# Fitting a minibinder to a bacterial aldehyde-activating protein

How does a small protein grip a surface where charge and grease lie side by side? This site on a bacterial aldehyde-activating protein mixes arginines, serines and histidines with nonpolar side chains. A binder has to cover the nonpolar parts while compensating the polar groups for any water it displaces.

Target sequence: MQRTASCGCRRLRLTLSGEPRRVYLCACSECRRATGSVFAHRAIFPESAIVATRGESSVWRRRSDAGRWIEQVFCPGCGGLVFMRAQAMPGAISVSVGSFADPGFPPPAAIHNQSHQPDWYCLADNVAKN

Starting 81-residue minibinder: GKEIDRILNEVLPFVTKEDAEKLVKAVKAAEKNGKGIEEVRKAFNEVIEDVKRKYPDDNFDRKIVIIFLEDVMDRIVALLQ

Modelled complex:
């Protein structure tokens, strides 16, 4: 099975084969700022799952609080953040689930940094709180 | 074997020396004996709990290390089966 993640203007496209290894949410302050939402919603794929990358991209390379590099890959035209790589995930990429525009995408297994989740929403009981 | 060692080595830089030794010991014992998948899972879960204690909440690195440990555990367990 193949899925394509894209930015808002659809010029930057990432096509992946197979299922994600993990789907997660993270409510930490870095992820909220990086995505402009109350949590990041991402899916991890092995690098070998990449079938194709199309379109121009820009990369924001930054460091986490632990000093590890993070690269966020977004569309230079519309700003849509499609995927990221991290020093602490060698050989893997983390893809913005919203970029698939697929309401049937596999659900998250966990929310990380859950204490920073605002209290006006709740998650299904089977989503682990880390 | 060679593949299990390679996968395990991916995560070792991101944990303490003590936690790394715990993971290596459990995985090596499981390879040698052909049993002990539950002990491998237990060792990984203990290291994950240690990561939760060592990284403060509201932390990007906390989640990434936990997720990577879970990924490595699943890949190693699959190869041991």
């Amino acid at each position: 099975m193949q899925r394509t993640a894209s930015c808002g203007c659809r010029r930057l496209r990432l096509t992946l084969s197979g299922e994600p290894r993990r789907v997660y949410l993270c409510a930490c302050s870095e992820c909220r700022r990086a995505t402009g939402s109350v949590f990041a919603h991402r899916a991890i794929f092995p690098e070998s799952a990449i079938v194709a990358t199309r379109g121009e991209s820009s990369v924001w390379r930054r460091r986490s609080d632990a000093g590890r590099w993070i690269e966020q890959v977004f569309c230079p035209g519309c700003g849509g953040l499609v995927f990221m790589r991290a020093q602490a995930m060698p050989g893997a990429i983390s893809v913005s689930v919203g970029s698939f525009a697929d309401p049937g995408f596999p659900p998250p297994a966990a929310i990380h940094n859950q204490s920073h989740q605002p209290d006006w929403y709740c998650l299904a009981d089977n989503v682990a709180k880390n | 074997g060679k593949e299990i060692d390679r996968i395990l080595n991916e995560v070792l830089p991101f944990v303490t020396k003590e936690d790394a030794e715990k993971l290596v010991k459990a995985v090596k014992a499981a390879e040698k004996n052909g049993k002990g998948i539950e002990e491998v899972r237990k060792a990984f879960n203990e290291v994950i709990e240690d990561v939760k204690r060592k990284y403060p909440d509201d932390n990007f690195d906390r989640k990434i290390v936990i997720i990577f440990l879970e990924d490595v555990m699943d890949r190693i367990v699959a190869l041991l089966q």

Every structure and binding change here is computed, and none is measured. The binder meets the target mainly through helix 4 and the loop before it. Each step mutates the template, meaning the best design so far.

## Step 1: D57N+I67Y

What happens if a loop aspartate loses its charge while an isoleucine in helix 4 becomes tyrosine?

Prediction: The variant ranks far worse than the start, which remains the template. Originally, D57 hydrogen-bonds to target S115, and I67 nestles against target Y24, I44 and H112. The variant cannot be placed reliably, so its contacts are unknown, though crowding by tyrosine is plausible.

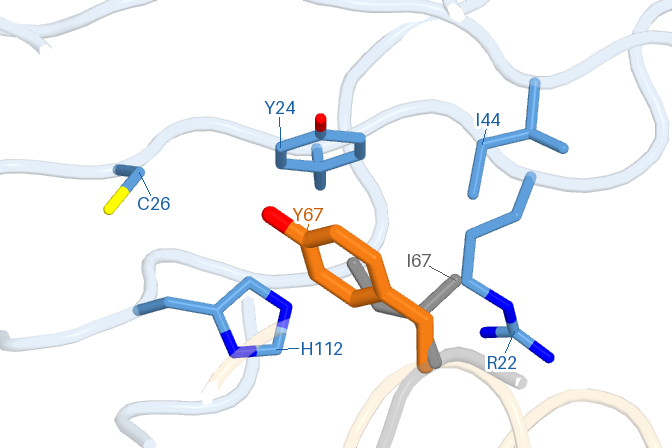
I67Y beside target Y24, I44 and H112, with the old side chain gray, the new one orange and target residues blue. Each close-up shows one of several predicted models, with close polar atoms joined by dashes; a bond that most other predictions lack is treated as absent in the text.

## Step 2: I67V

And if that isoleucine shrinks by one carbon?

Prediction: Valine is predicted to bind better and enters the template. It keeps target Y24, I44 and H112 as neighbors and adds target M89, although binder E70 loses a backbone hydrogen bond to target R22. Binder F68 also gains contact with target A88 and M89, suggesting that the smaller residue lets the helix settle more comfortably.

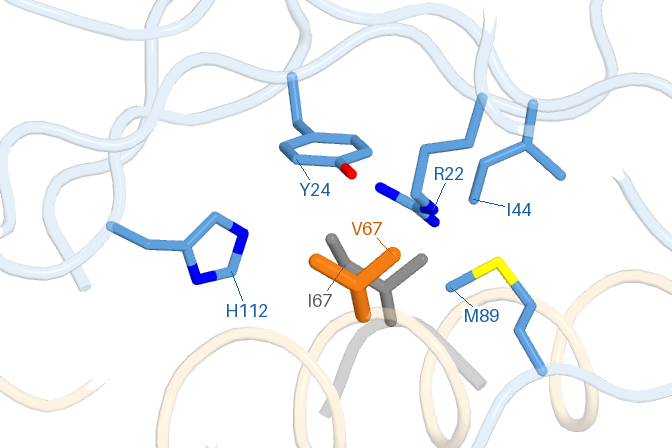
I67V among target Y24, I44, M89 and H112.

## Step 3: D58Q+D74E

Suppose two aspartates grow longer, the one in the loop turning neutral and the one in helix 4 staying acidic?

Prediction: The pair scores below the template and is dropped. D58 hydrogen-bonds to the side chain and backbone of target S29, whereas glutamine turns to target N113 and H116. E74 only grazes target R22, losing the salt bridge made by D74. Either loss could be responsible.

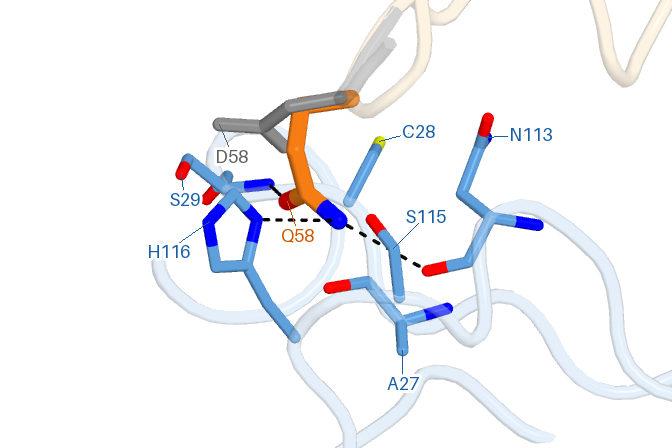
D58Q near target S29, N113 and H116.

## Step 4: F14W

What does a larger aromatic ring do in helix 1?

Prediction: Predicted affinity decreases, so F14 stays. Phenylalanine lies against target R68 and A88, and tryptophan keeps both while adding target Q87. The contacts do not explain the decline.

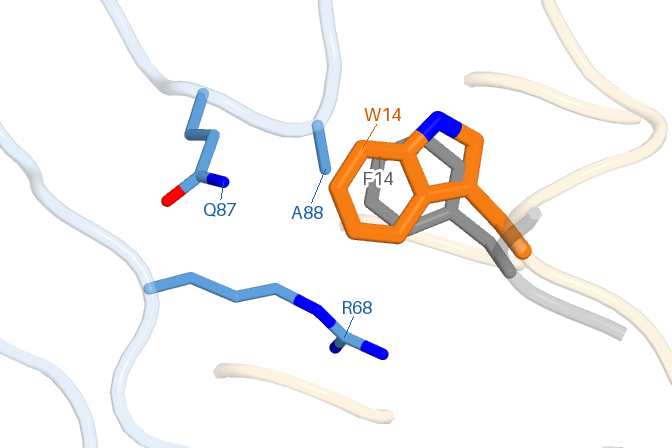
F14W beside target R68, Q87 and A88.

## Step 5: F68A

What if a phenylalanine in helix 4 loses its ring?

Prediction: The variant ranks better and becomes the template. F68 rests on target A88, M89 and P90, a loop that alanine hardly reaches. Elsewhere, however, binder E10 now meets target P90, binder I64 meets target A86, and binder D71 meets target M89. Removing the ring may let these neighbors approach more closely.

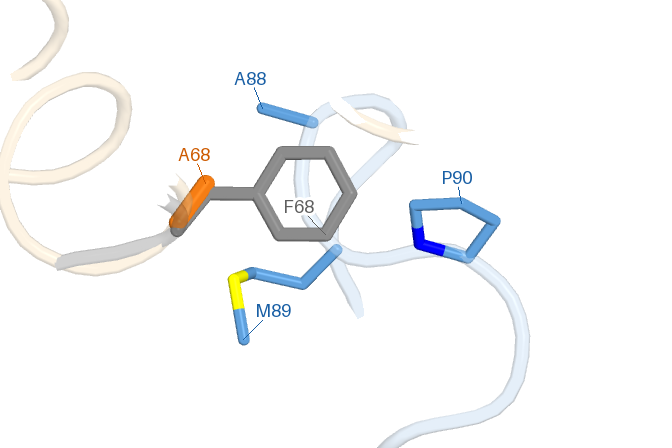
F68A facing target A88, M89 and P90.

## Step 6: N59S

Does it matter whether asparagine or serine sits just before helix 4?

Prediction: Serine scores above asparagine and is carried forward. Both hydrogen-bond to target N113 through their backbone, so the contacts offer no explanation. Serine often caps the start of a helix, but so does asparagine, and any advantage in local geometry is a guess.

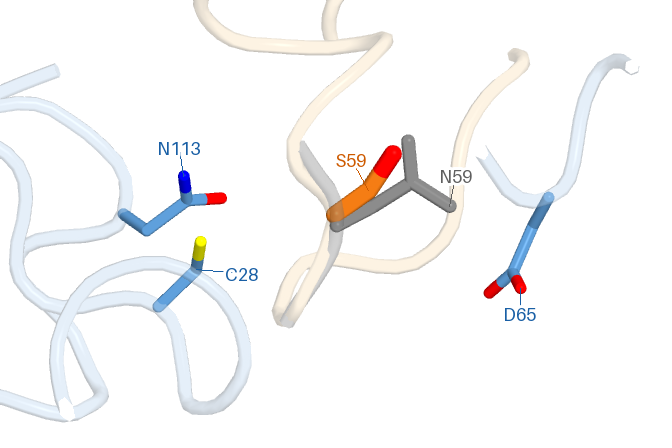
N59S with target C28, D65 and N113.

## Step 7: A68V+D71P

How does helix 4 respond to a valine and a proline together?

Prediction: This variant is expected to be a weaker binder and is set aside. V68 reaches target M89 more fully than alanine does, but binder I64 loses that contact. P71 touches target R21 without the aspartate's salt bridge. Proline also lacks the backbone NH that helices rely on, so it may distort this one, though the two mutations cannot be separated here.

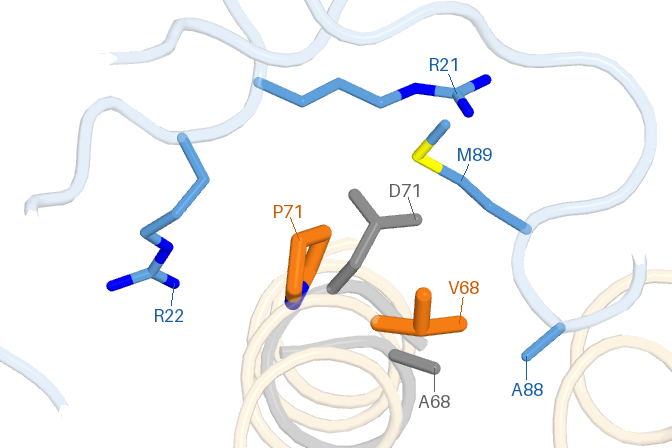
A68V+D71P opposite target R21, R22, A88 and M89.

## Step 8: D58L+R75Y

What follows when two charged residues, in the loop and in helix 4, give way to more hydrophobic ones?

Prediction: Predicted affinity decreases sharply, and the template stands. L58 touches target N113 and H116, but its side chain cannot reproduce the hydrogen bonds to target S29. Y75 finds no lasting partner, whereas R75 lies against target R21. Both losses may contribute.

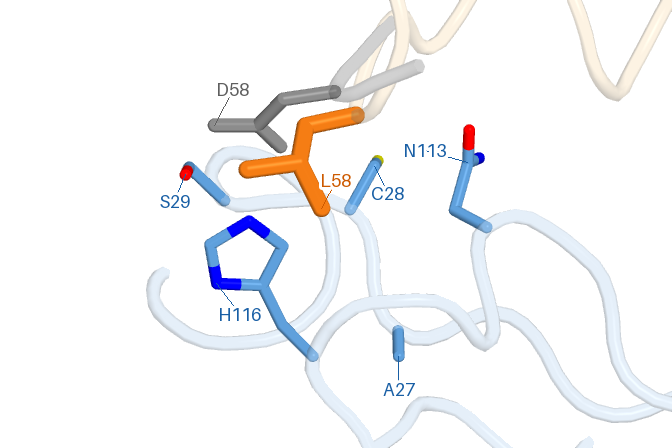
D58L near target S29, N113 and H116.

## Step 9: D57L+D58L

And if both loop aspartates become leucine?

Prediction: The variant scores far below the template and is discarded. The hydrogen bonds from D57 to target S115 and from D58 to target S29 disappear, and binder F60 leaves target E30 and C31. Steps 3, 8 and 9 all lose the bonds to target S29, which suggests that they matter, although D58 never changes alone.

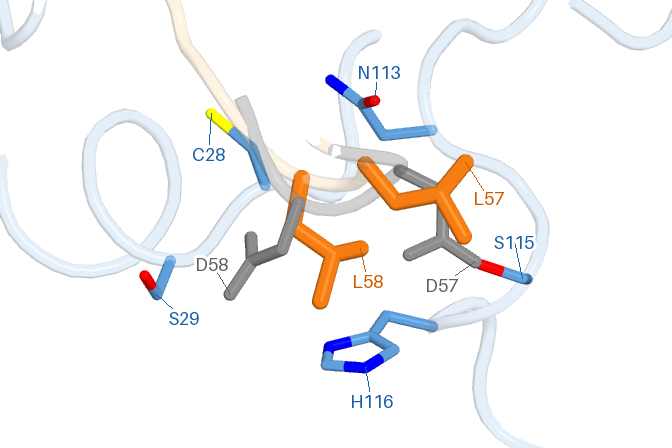
D57L+D58L with target S29, N113, S115 and H116.

## Step 10: K63R

Are lysine and arginine interchangeable early in helix 4?

Prediction: Arginine is predicted to bind worse, so lysine remains. Both sit against target Y24, C26 and H112, close to the positive target R42. Arginine even adds a hydrogen bond to target Y24, but its bulkier charged group may be harder to accommodate beside another arginine.

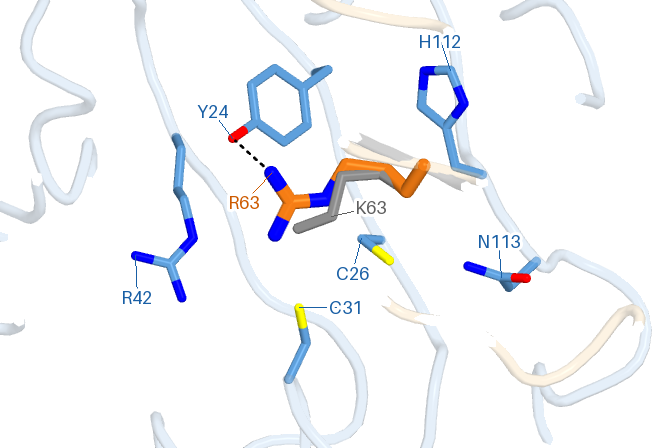
K63R among target Y24, C26, R42 and H112.

## Step 11: K63H

What about histidine at the same position?

Prediction: The ranking is about the same, and the template keeps K63. Histidine, usually neutral, preserves the packing and hydrogen-bonds to target R42, where lysine brings a like charge. Meanwhile, binder D58 loses packing against target C28 and S29, so gains and losses may cancel.

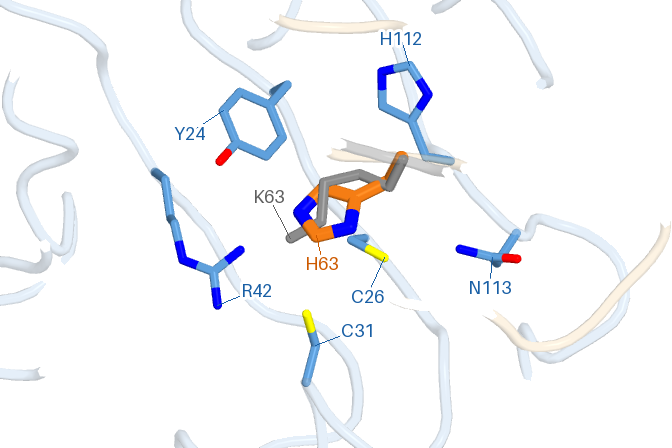
K63H among target Y24, C26, R42 and H112.

## Step 12: F60R

What happens when the phenylalanine at the start of helix 4 becomes arginine?

Prediction: The mutation ranks worse and is not kept. F60 lies against target E30, C31, I70 and M84. Arginine retains these contacts and hydrogen-bonds to target Q72, but brings positive charge near target R42 and R62. Repulsion in this partly nonpolar patch probably outweighs the new bond.

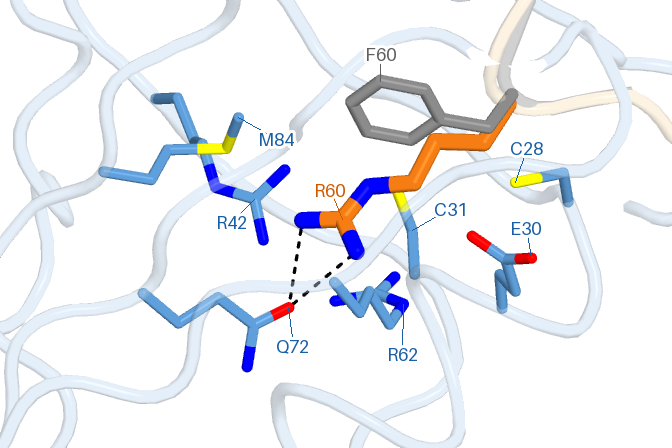
F60R with target E30, R42, R62, Q72 and M84.

## Step 13: D57N

What does swapping this loop acid for its amide do on its own?

Prediction: Predicted affinity is essentially unchanged, and D57 stays. Asparagine gives up the hydrogen bond to target S115 and merely brushes the surface, so that bond appears dispensable. This points to I67Y as the likelier problem in step 1, although the template has since changed.

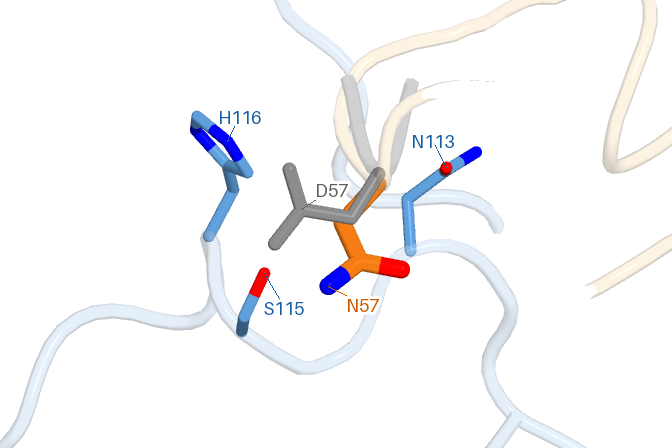
D57N near target N113, S115 and H116.

## Step 14: V65Y

Suppose a small valine in helix 4 becomes tyrosine?

Prediction: The variant scores about level with the template, which stays as it is. Valine scarcely reaches target R68, while tyrosine hydrogen-bonds to it and touches target A88. Binder Y55, however, loses its own bond to that arginine, so one tyrosine may simply replace another.

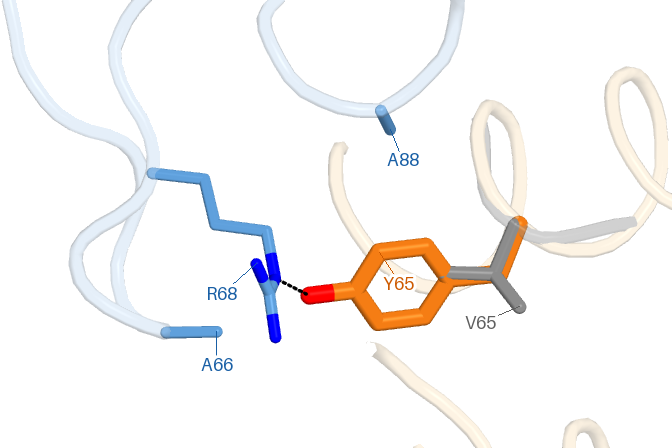
V65Y beside target A66, R68 and A88.

## Step 15: F60M

How does flexible methionine compare with phenylalanine at the start of helix 4?

Prediction: The two rank about equally, and F60 is retained. Methionine keeps target E30 and I70, exchanging target C31 and M84 for target C28, R62 and S64. Together with step 12, this suggests that nonpolar character matters more here than an aromatic ring.

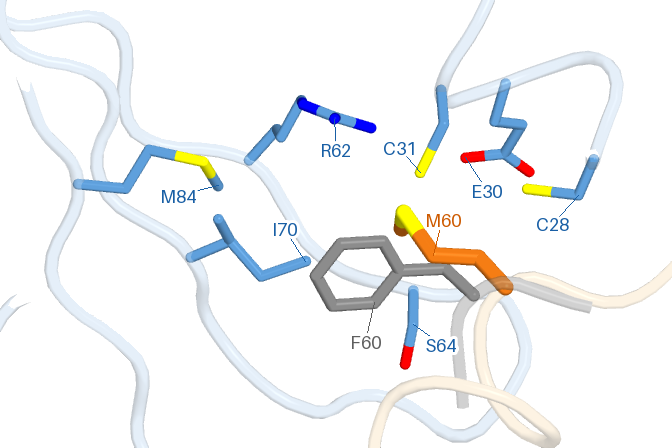
F60M with target C28, E30, R62, S64 and I70.

## Step 16: D61Y

What if the next residue, an aspartate, becomes tyrosine?

Prediction: The variant is expected to be a far weaker binder and is dropped. D61 forms a salt bridge with target R68 and hydrogen-bonds to target S64 and the backbone of target A66. A large neutral ring is unlikely to reproduce that network, but with no dependable placement for the variant, its contacts are unknown.

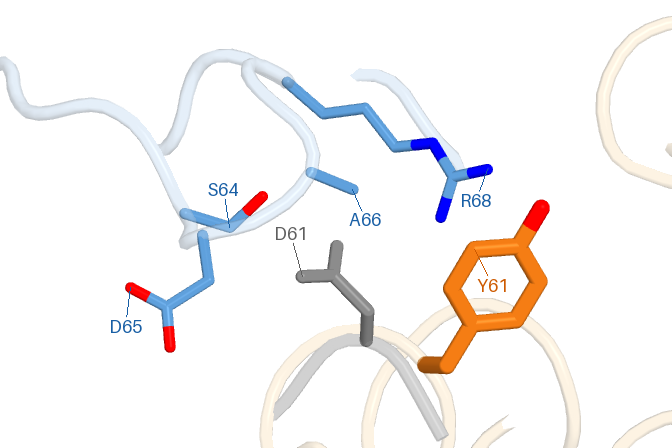
D61Y, overlaid on the template's pose, with target S64, D65, A66 and R68.

## Step 17: R75E

What does reversing a positive charge late in helix 4 do?

Prediction: Glutamate scores below the template, so R75 stays. Arginine lies against target R21 despite their like charges, while glutamate makes no persistent target contact. The lost packing may matter more than the relieved repulsion, and an opposite charge does not guarantee a salt bridge.

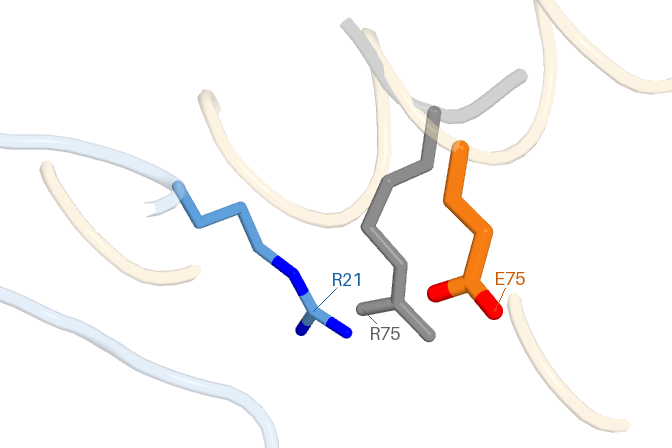
R75E near target R21.

## Step 18: D71Q

One turn earlier, what happens when aspartate becomes neutral glutamine?

Prediction: Predicted binding holds roughly steady, and the template keeps D71. The salt bridge with target R21 becomes a hydrogen bond, and contact with target M89 persists. Charge therefore seems optional here, so its loss alone is unlikely to explain step 7.

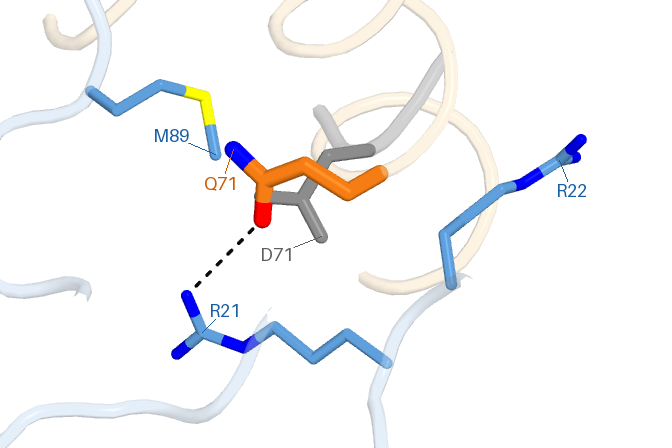
D71Q beside target R21, R22 and M89.

## Step 19: F14L+E70L

What if leucine replaces both a phenylalanine in helix 1 and a glutamate in helix 4?

Prediction: Predicted affinity increases, and both mutations join the template. L14 keeps target R68 and A88 but lets go of target Q87. L70 loses the salt bridge with target R22 yet still lies against it, and binder V67 regains target M89. Leucine may suit the hydrocarbon stems of these arginines, but neither mutation can be credited separately.

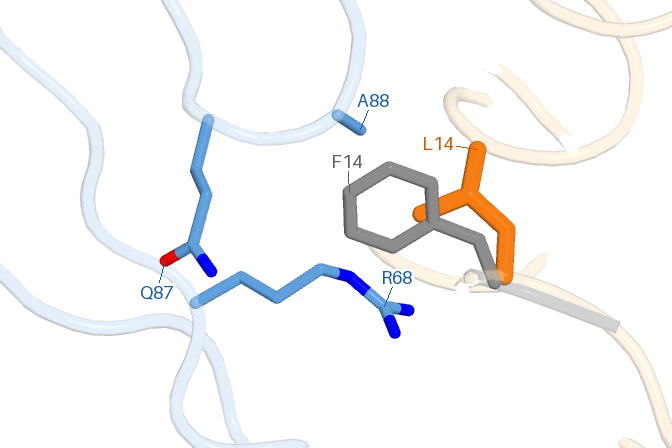
F14L beside target R68, Q87 and A88.

## What does this target want?

The best design carries F14L+N59S+I67V+F68A+E70L. It ranks far better than the start, and its interface is predicted with confidence.

Final sequence: GKEIDRILNEVLPLVTKEDAEKLVKAVKAAEKNGKGIEEVRKAFNEVIEDVKRKYPDDSFDRKIVIVALLDVMDRIVALLQ

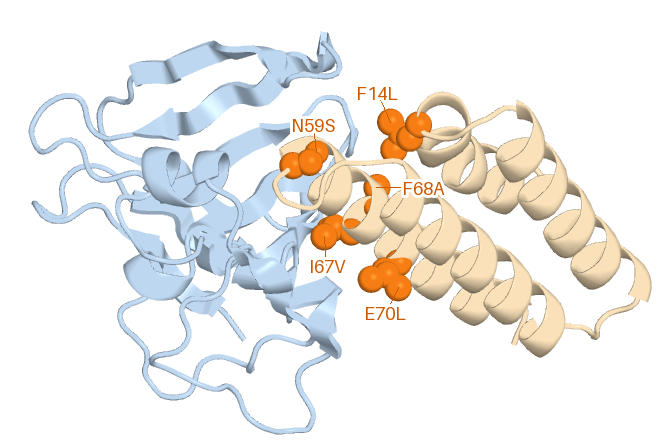
The final complex, with the target pale blue, the binder pale orange and side chains that differ from the start as orange spheres.

The predictions favor short acidic side chains at two binder positions: D61, facing target S64, A66 and R68, and probably D58, facing target S29. Between them, serine is preferred at 59, and position 60 suits a nonpolar phenylalanine or methionine. Position 63 accepts lysine or histidine, while 57 and 71 tolerate neutral amides.

Along helix 4, the predictions favor valine at 67, against target Y24, I44, M89 and H112, and alanine at 68, beside target A88 and M89. Leucines at 14 and 70 are favored as a pair, and R75 is worth keeping despite the like charge nearby.

They disfavor tryptophan at 14, arginine at 60 or 63, tyrosine at 61 and glutamate at 75. On the less certain evidence of paired mutations, they also argue against replacing D58, putting tyrosine at 67 or introducing proline at 71.